# Minibinder mutations against a Ner winged helix-turn-helix domain

Target, a Ner winged helix-turn-helix DNA-binding domain-containing protein from Rhodobacterales: MQKEVALRENLKYRLRLLGHSFSSIAAELKINTGAVSNCCSGVIKSKRIQGAIAAKLGEDPAAIWPSRYADHPDQSQHENLQKEVQNNKAPGVP

Starting binder, 71 residues: SNPKKKRKLTDEEEIRLVTEQFKVFLELTKIIGDKRAVAKFMSYLNGSKLSDEETAEIAKKALEKAKKLAN

Folding the sequences together gives this model.
């Protein structure tokens, strides 16, 4: 969380150097500015917001937020493990 | 359809999910009166391996519980 807050401030600064802001990105995405800020700091998780920020910076969103993309669908091993635990831990429970 | 983890949410679905989570954040903050505590709670949920739907449901239940305690 502290690391995510520092990242948010760094991203905010880098966007400003390019003539962008959380506010301008929020307007493009039709969401509240607070949601963009909260996404950068981890309060909200949105690949759409993260992708928009990364596009402005010319970077891959997985390079900016590696831990958030470690949980993405391509890491189905973790999702499958979660599903298997729920499914197998209570056999016969749908 | 998107059978493998390539769930393509439409722009409208993404807007709805993000707007819903932000609304819960604001409403919980209003009831609890502690923005940092709510941020910590939602950050914990969104850092978990739960699906977006599971996370949204837990956040909504937390808000409902907070509303009952406030009444």
């Amino acid at each position: 969380m502290q690391k995510e807050v520092a990242l948010r401030e760094n991203l905010k600064y880098r966007l400003r150097l390019l003539g962008h802001s959380f506010s301008s990105i929020a307007a493009e995405l039709k969401i509240n500015t607070g949601a963009v800020s909260n996404c950068c700091s981890g309060v909200i998780k949105s690949k759409r917001i993260q992708g928009a920020i990364a596009a402005k910076l010319g970077e891959d969103p997985a390079a900016i937020w590696p831990s958030r993309y470690a949980d993405h669908p391509d890491q189905s091993q973790h999702e499958n493990l979660q599903k298997e635990v729920q499914n197998n831990k209570a056999p016969g429970v749908p | 359809s998107n059978p493998k983890k390539k769930r393509k949410l439409t722009d409208e679905e993404e807007i709805r999910l993000v707007t819903e989570q932000f609304k819960v954040f604001l409403e919980l903050t209003k009831i609890i009166g502690d923005k940092r505590a709510v941020a910590k709670f939602m950050s914990y949920l969104n850092g978990s391996k739960l699906s977006d739907e599971e996370t949204a449901e837990i956040a909504k239940k937390a808000l409902e519980k907070a509303k009952k305690l406030a009444n």

The site centred on the target's Val43–Ile44–Lys45 loop and its neighbours Ile31, Arg48 and Ile49. Binder helix 1 laid acidic Asp11 and Glu14 against target Arg48, and Ile15, Val18, Phe22 and Phe25 along a largely nonpolar strip. From helix 2, Asn46 hydrogen-bonded to the target loop.

All structures and effects on binding here were inferred by computation, not observed. Each mutant was built on and compared with the best design so far. Residues belong to the binder unless assigned to the target.

## F25R+L50Y

F25R+L50Y was predicted to impair binding severely, and no reliable pose emerged. Phe25 had rested on target Val43, while loop residue Leu50 had no regular partner. A charged arginine probably suited the nonpolar valine poorly, though Tyr50 may have contributed.

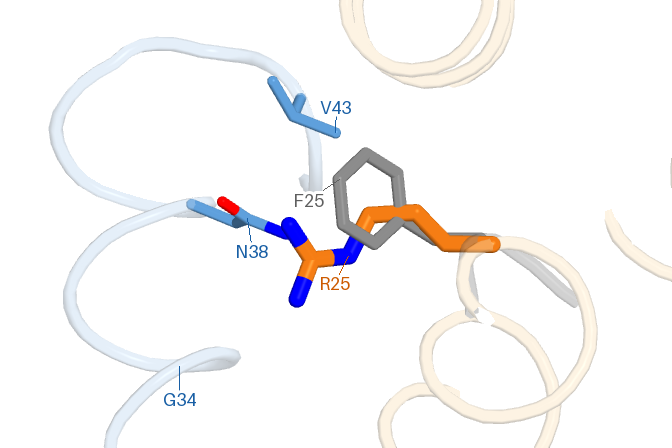
F25R on the earlier pose near target Gly34, Asn38 and Val43, with the old side chain gray, the new one orange and the target blue. The close-ups each come from a single predicted structure, whose polar contacts are dashed; the description keeps to bonds found in a majority of the models.

## E14Q+K49Y

E14Q+K49Y came out far behind in the prediction, with no dependable placement. Glu14 had lain against target Arg48, whereas Lys49 only grazed target Asp71. Glutamine keeps glutamate's shape but lacks its charge, so attraction to the arginine may have been lost.

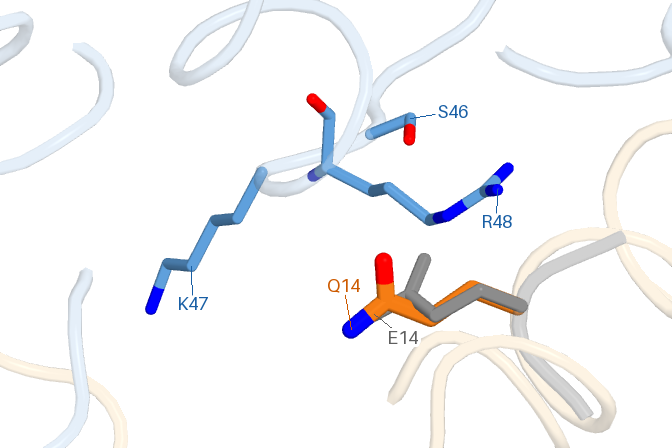
E14Q on the earlier pose, beside target Ser46, Lys47 and Arg48.

## K40V+S48H

With K40V+S48H, predicted binding was sharply reduced and the pose became uncertain. Lys40 had touched target Met1, and Ser48 had brushed target Lys45. These modest contacts did not explain so large a loss.

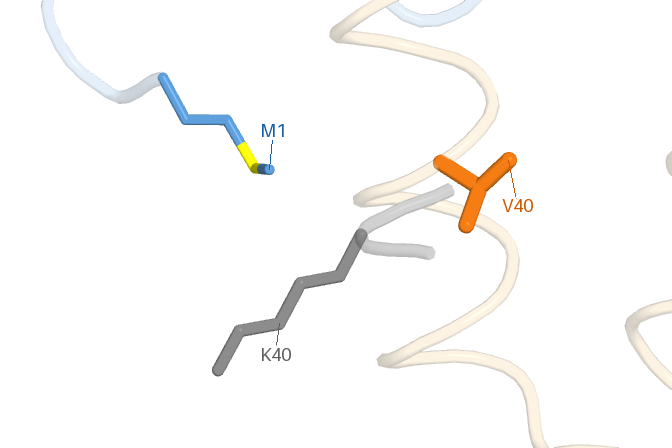
K40V on the earlier pose, near target Met1.

## S43T+D52E

S43T+D52E was predicted to improve binding and became the best design so far. Ser43 had skimmed the target, but threonine settled against target Gly42. In helix 3, Asp52 had lacked a steady partner. Glutamate, one carbon longer, reached target Lys45 and Ser46 and hydrogen-bonded to the backbone of target Lys47. An acid plausibly suited this basic stretch, though either mutation could have supplied the gain.

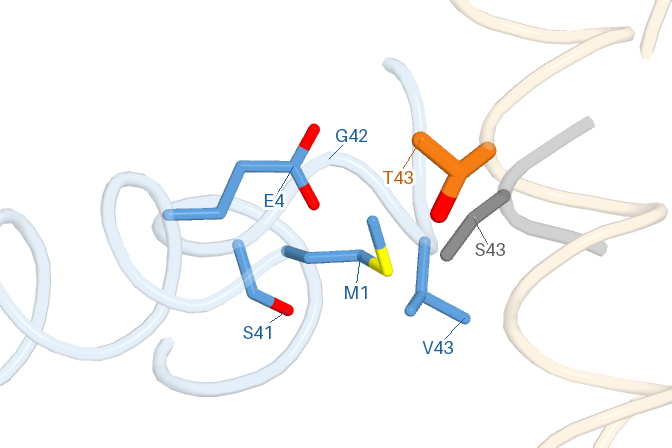
S43T with target Ser41, Gly42 and Val43.

## A37R+T43R

The modelled interaction got stronger with A37R+T43R, and both mutations were carried forward. Arg43 kept threonine's contact with target Gly42, added target Gln2, Glu4 and Val43, and hydrogen-bonded to the backbone of target Ser41. Its length and positive charge likely suited a spot near Glu4. Arg37 reached target Gly92, where alanine had made no lasting contact. The pose also shifted, bringing Phe41 onto target Pro91 and Tyr44 onto target Leu81.

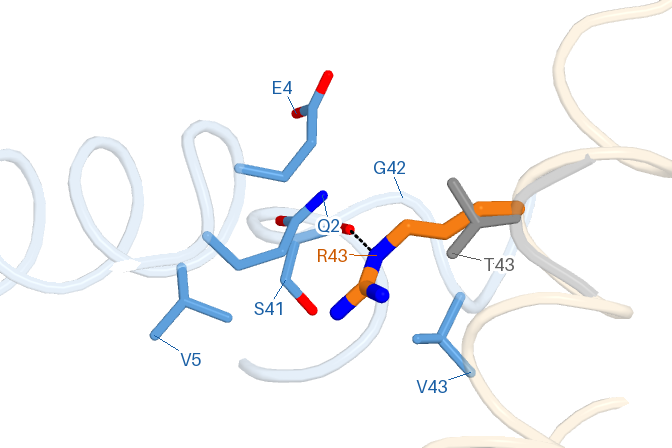
T43R among target Gln2, Glu4, Ser41 and Val43, with the old binder laid onto the new pose.

## E14A+I15T+G47N

E14A+I15T+G47N greatly reduced predicted binding, leaving no trustworthy pose. Glu14 had hydrogen-bonded to target Ser46 beside target Arg48, Ile15 had covered target Ile31, and Gly47 had hardly met the target. Losing an acid and a nonpolar contact together may have loosened helix 1.

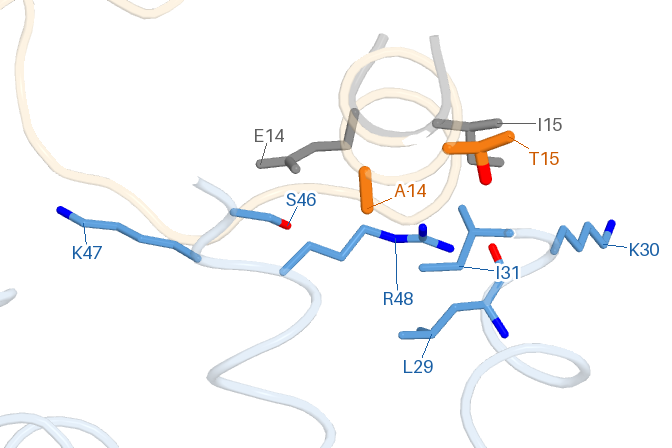
I15T and E14A on the earlier pose, near target Ile31, Ser46 and Arg48.

## V18E+F22Y

V18E+F22Y fell far behind in the prediction. Val18 had nestled among target Ile31, Ile44 and Ile49. Glutamate gained a hydrogen bond to target Ser46 and a salt bridge to target Arg48, but left Ile31, as did Ile15. Tyr22 only grazed target Asn38 and Ile44, whereas phenylalanine had lain on target Asn32, Gly34 and Ile44. Placing a charge among isoleucines may have cost more than the new bonds returned.

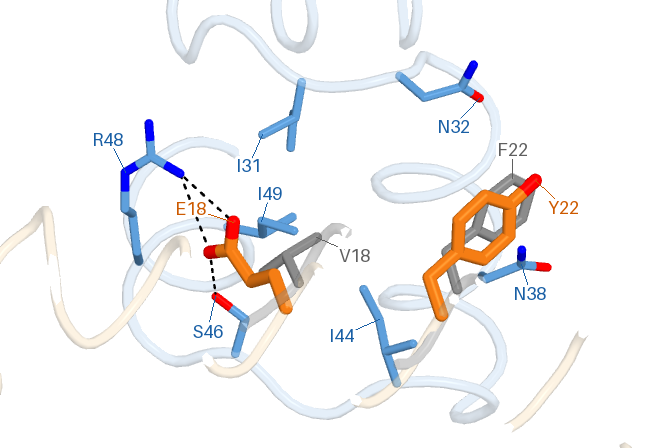
V18E and F22Y with target Ile31, Asn38, Ile44, Ser46 and Arg48.

## I15T+V18E+K40E

For I15T+V18E+K40E, the modelled interaction got weaker. Glu18 made the same polar bonds, Thr15 traded target Ile31 for a hydrogen bond to target Arg48, and Glu40 scarcely reached the target. The unmutated Phe22 slipped off target Asn32 and Gly34. Again, polar bonds seemed a poor substitute for nonpolar packing.

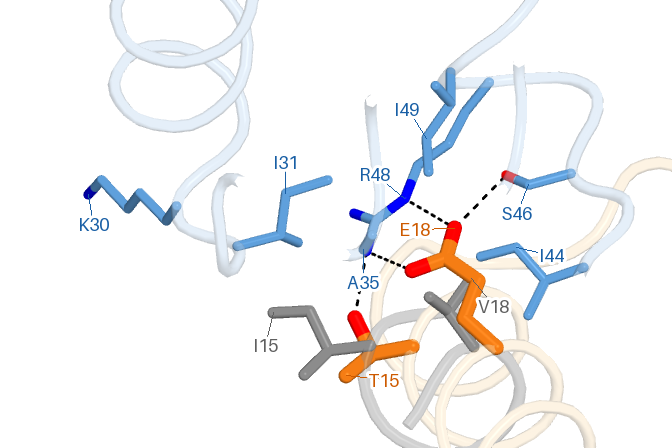
V18E and I15T with target Ile31, Ile44, Ser46 and Arg48.

## I15V+K49L

I15V+K49L was predicted to impair binding. One carbon shorter than isoleucine, Val15 barely reached target Ile31, and Leu49 met target Ala70 where lysine had met Pro73. Val18 also lost target Ile31, and Phe22 lost target Asn32 and Gly34. New contacts near the target's C-terminus apparently did not compensate.

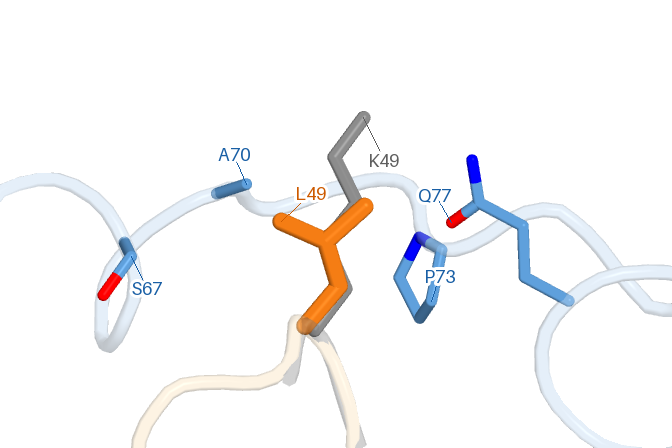
K49L near target Ala70 and Pro73, with the old binder laid onto the new pose.

## Q21K+A39E

Predicted binding dropped steeply with Q21K+A39E. Lys21 stayed on target Ile44 but lost glutamine's hydrogen bond to the backbone of target Lys45, and its positive charge may have been unwelcome near that lysine. Glu39 pressed on target Val43, which alanine had only brushed, putting an acid against a nonpolar group.

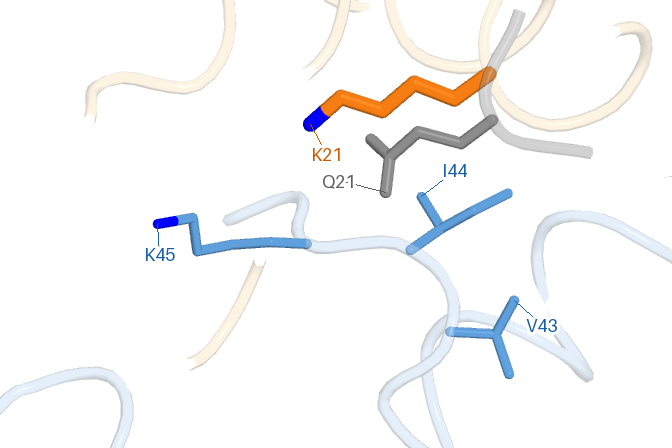
Q21K beside target Val43, Ile44 and Lys45.

## G47Q+K65T

G47Q+K65T left predicted binding essentially unchanged and was not kept. Gln47 grazed target Glu4, much as glycine had grazed target Pro73, and Thr65 gave up lysine's contact with target Asn88. Both positions seemed peripheral.

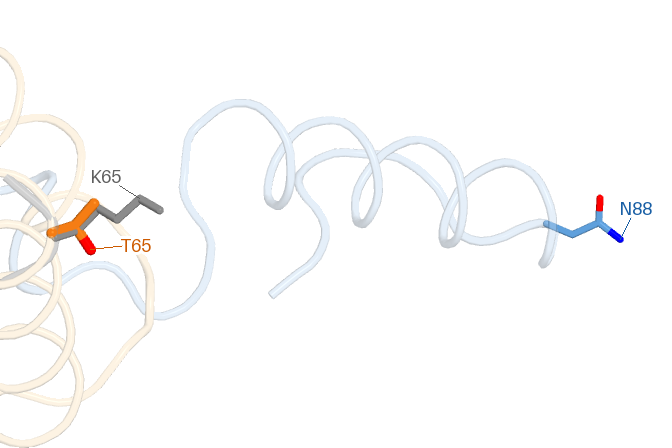
K65T near target Asn88.

## Q21L+R43Q

The modelled interaction became much weaker with Q21L+R43Q. Leu21 remained on target Ile44, but its side chain could not hydrogen-bond. Shorter, neutral Gln43 kept the bond to target Ser41 yet lost target Gln2 and Glu4. The pose shifted, and Arg37, Phe41 and Tyr44 lost contacts with the target's C-terminal region. Either mutation could have been responsible.

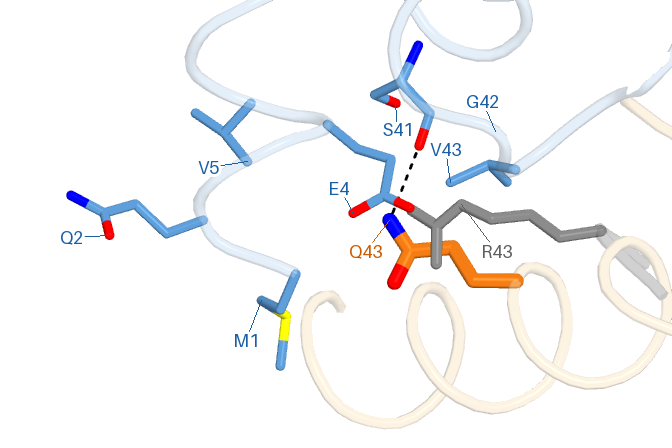
R43Q with target Gln2, Glu4, Ser41 and Gly42.

## F25L+R43K+K49M

F25L+R43K+K49M was predicted to impair binding heavily and gave no credible pose. Phe25 had covered target Val43, Arg43 had spanned target Glu4 and the loop, and Lys49 had touched target Pro73. Though conservative, the swaps removed an aromatic ring and arginine's broad hydrogen-bonding group, either of which may have mattered.

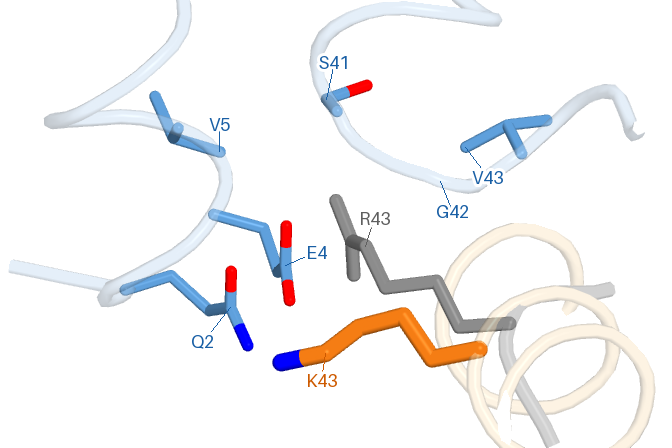
R43K on the earlier pose, near target Glu4, Ser41 and Val43.

## D11N+G47R+E52F

D11N+G47R+E52F came out behind in the prediction. Asn11 reduced the salt bridge with target Arg48 to a hydrogen bond, and Arg47 merely skimmed target Gln2. Phe52 stayed on target Lys45 but lost target Ser46 and the backbone bond to target Lys47. Removing two acids facing a basic surface was a plausible cause.

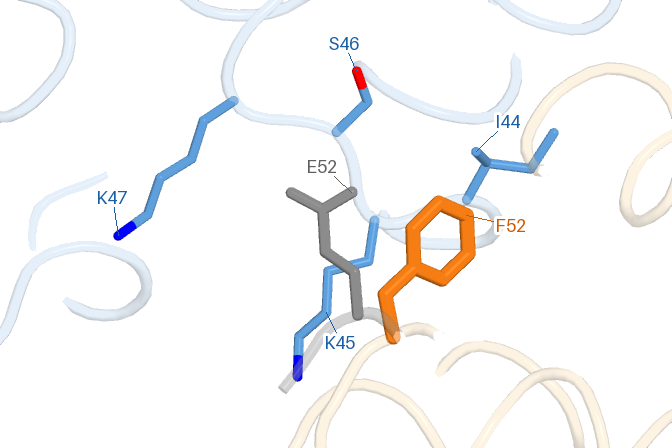
E52F beside target Lys45, Ser46 and Lys47.

## E14H+F25L+F41I

With E14H+F25L+F41I, predicted binding was greatly reduced and no clear pose remained. The mutations replaced the acid beside target Ser46 and Arg48 and the rings on target Val43 and Pro91. The first two positions had also been changed in earlier large losses, making them the likelier causes.

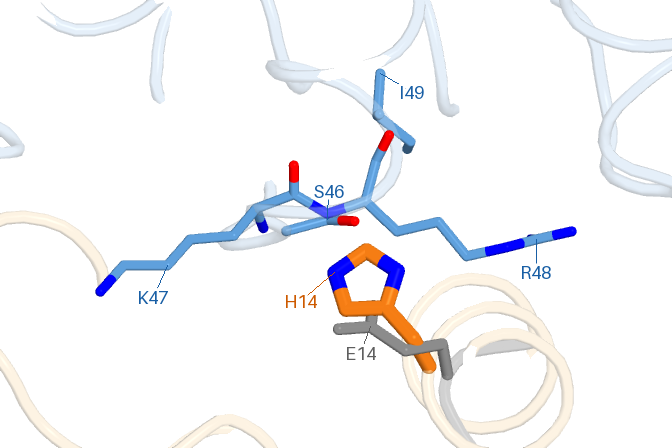
E14H on the earlier pose, near target Ser46 and Arg48.

## D11P+E52S

D11P+E52S made the modelled interaction far weaker. Pro11 could form no salt bridge and hardly touched target Arg48. Short Ser52 only brushed target Lys45 and lost the bond to target Lys47. This again suggested a need for acids on that face, although proline may also have disturbed helix 1.

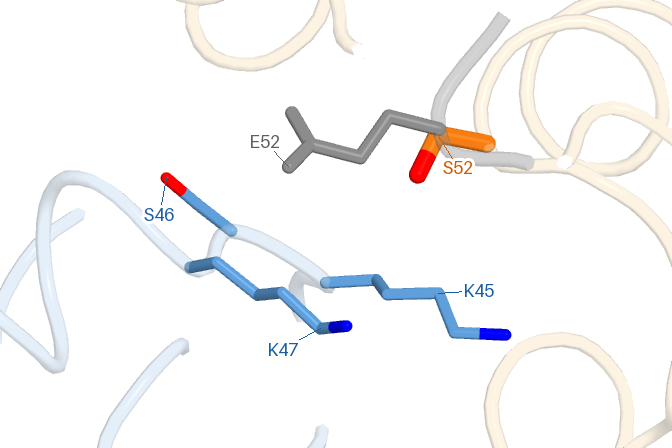
E52S with target Lys45, Ser46 and Lys47.

## R37M+F41I+N46A

R37M+F41I+N46A ended far behind in the prediction, without a settled pose. Arg37 and Phe41 had touched target Gly92 and Pro91, while Asn46 had hydrogen-bonded to the backbone of target Gly42 and Val43. Alanine lacks asparagine's amide, so a central anchor was probably lost.

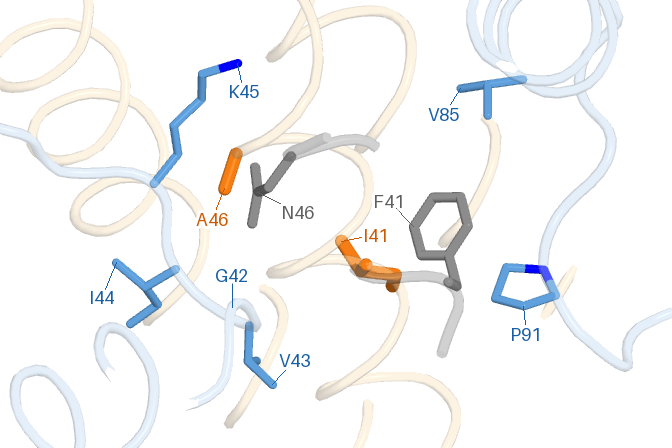
N46A and F41I on the earlier pose, near target Gly42, Val43 and Pro91.

## F22Y+F41A+K49N

F22Y+F41A+K49N came out ahead in the prediction and was kept. Tyr22 retained phenylalanine's contacts and added target Ala35, suggesting that the earlier V18E+F22Y loss owed more to Glu18. Asn49 added target His72 to Pro73. The pose shifted, and Ala41 met target Leu81 and Glu84 in place of Pro91, perhaps because its small size let that helix approach. No mutation could be credited alone.

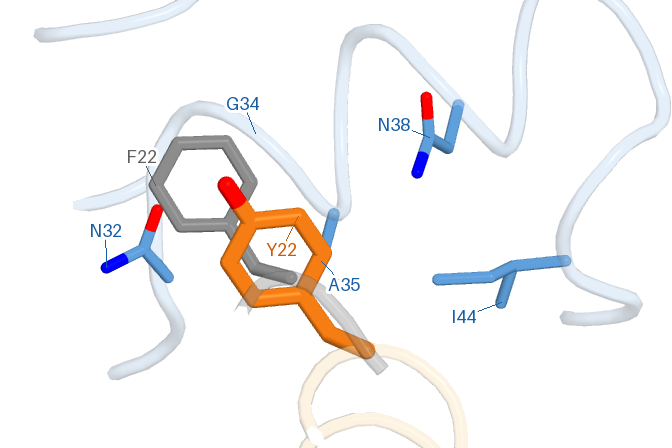
F22Y with target Asn32, Gly34, Ala35 and Ile44.

## The final design and the target's preferences

The best design overall carried F22Y+A37R+F41A+S43R+K49N+D52E and came out far ahead of the start in the prediction, with a confidently modelled interface.

Final binder: SNPKKKRKLTDEEEIRLVTEQYKVFLELTKIIGDKRRVAKAMRYLNGSNLSEEETAEIAKKALEKAKKLAN

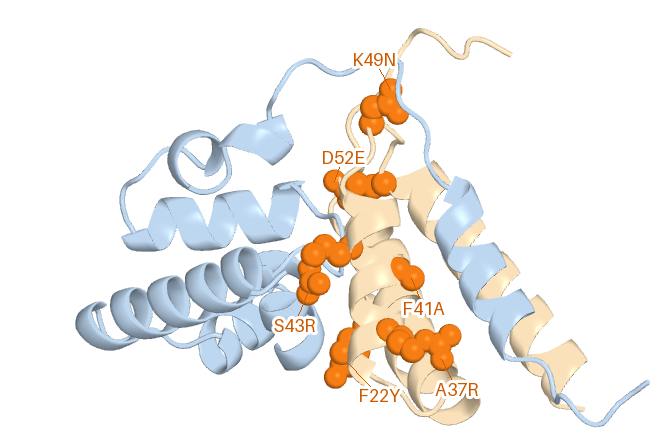
The final complex, with the target pale blue, the binder pale orange and side chains that differ from the start as orange spheres.

Since every mutant combined mutations, preferences at single positions remained inferences. The predictions favored acids at binder positions 11, 14 and 52, facing target Lys45 through Arg48. They favored nonpolar Ile15 and Val18 against the target's isoleucines, an aromatic ring at 22 over target Asn32 to Ala35, and Phe25 on target Val43.

Along the target loop, they favored Gln21 on Ile44, with Asn46 and long, basic Arg43 hydrogen-bonding to the target backbone. A small residue at 41 suited the target's C-terminal helix, where Arg37 ended in a salt bridge with target Glu84.

The changes to avoid, by these predictions, were removing the three acids, shrinking Ile15 or Phe25, replacing Gln21, Arg43 or Asn46, and putting polar groups into the isoleucine patch, even when they formed new bonds.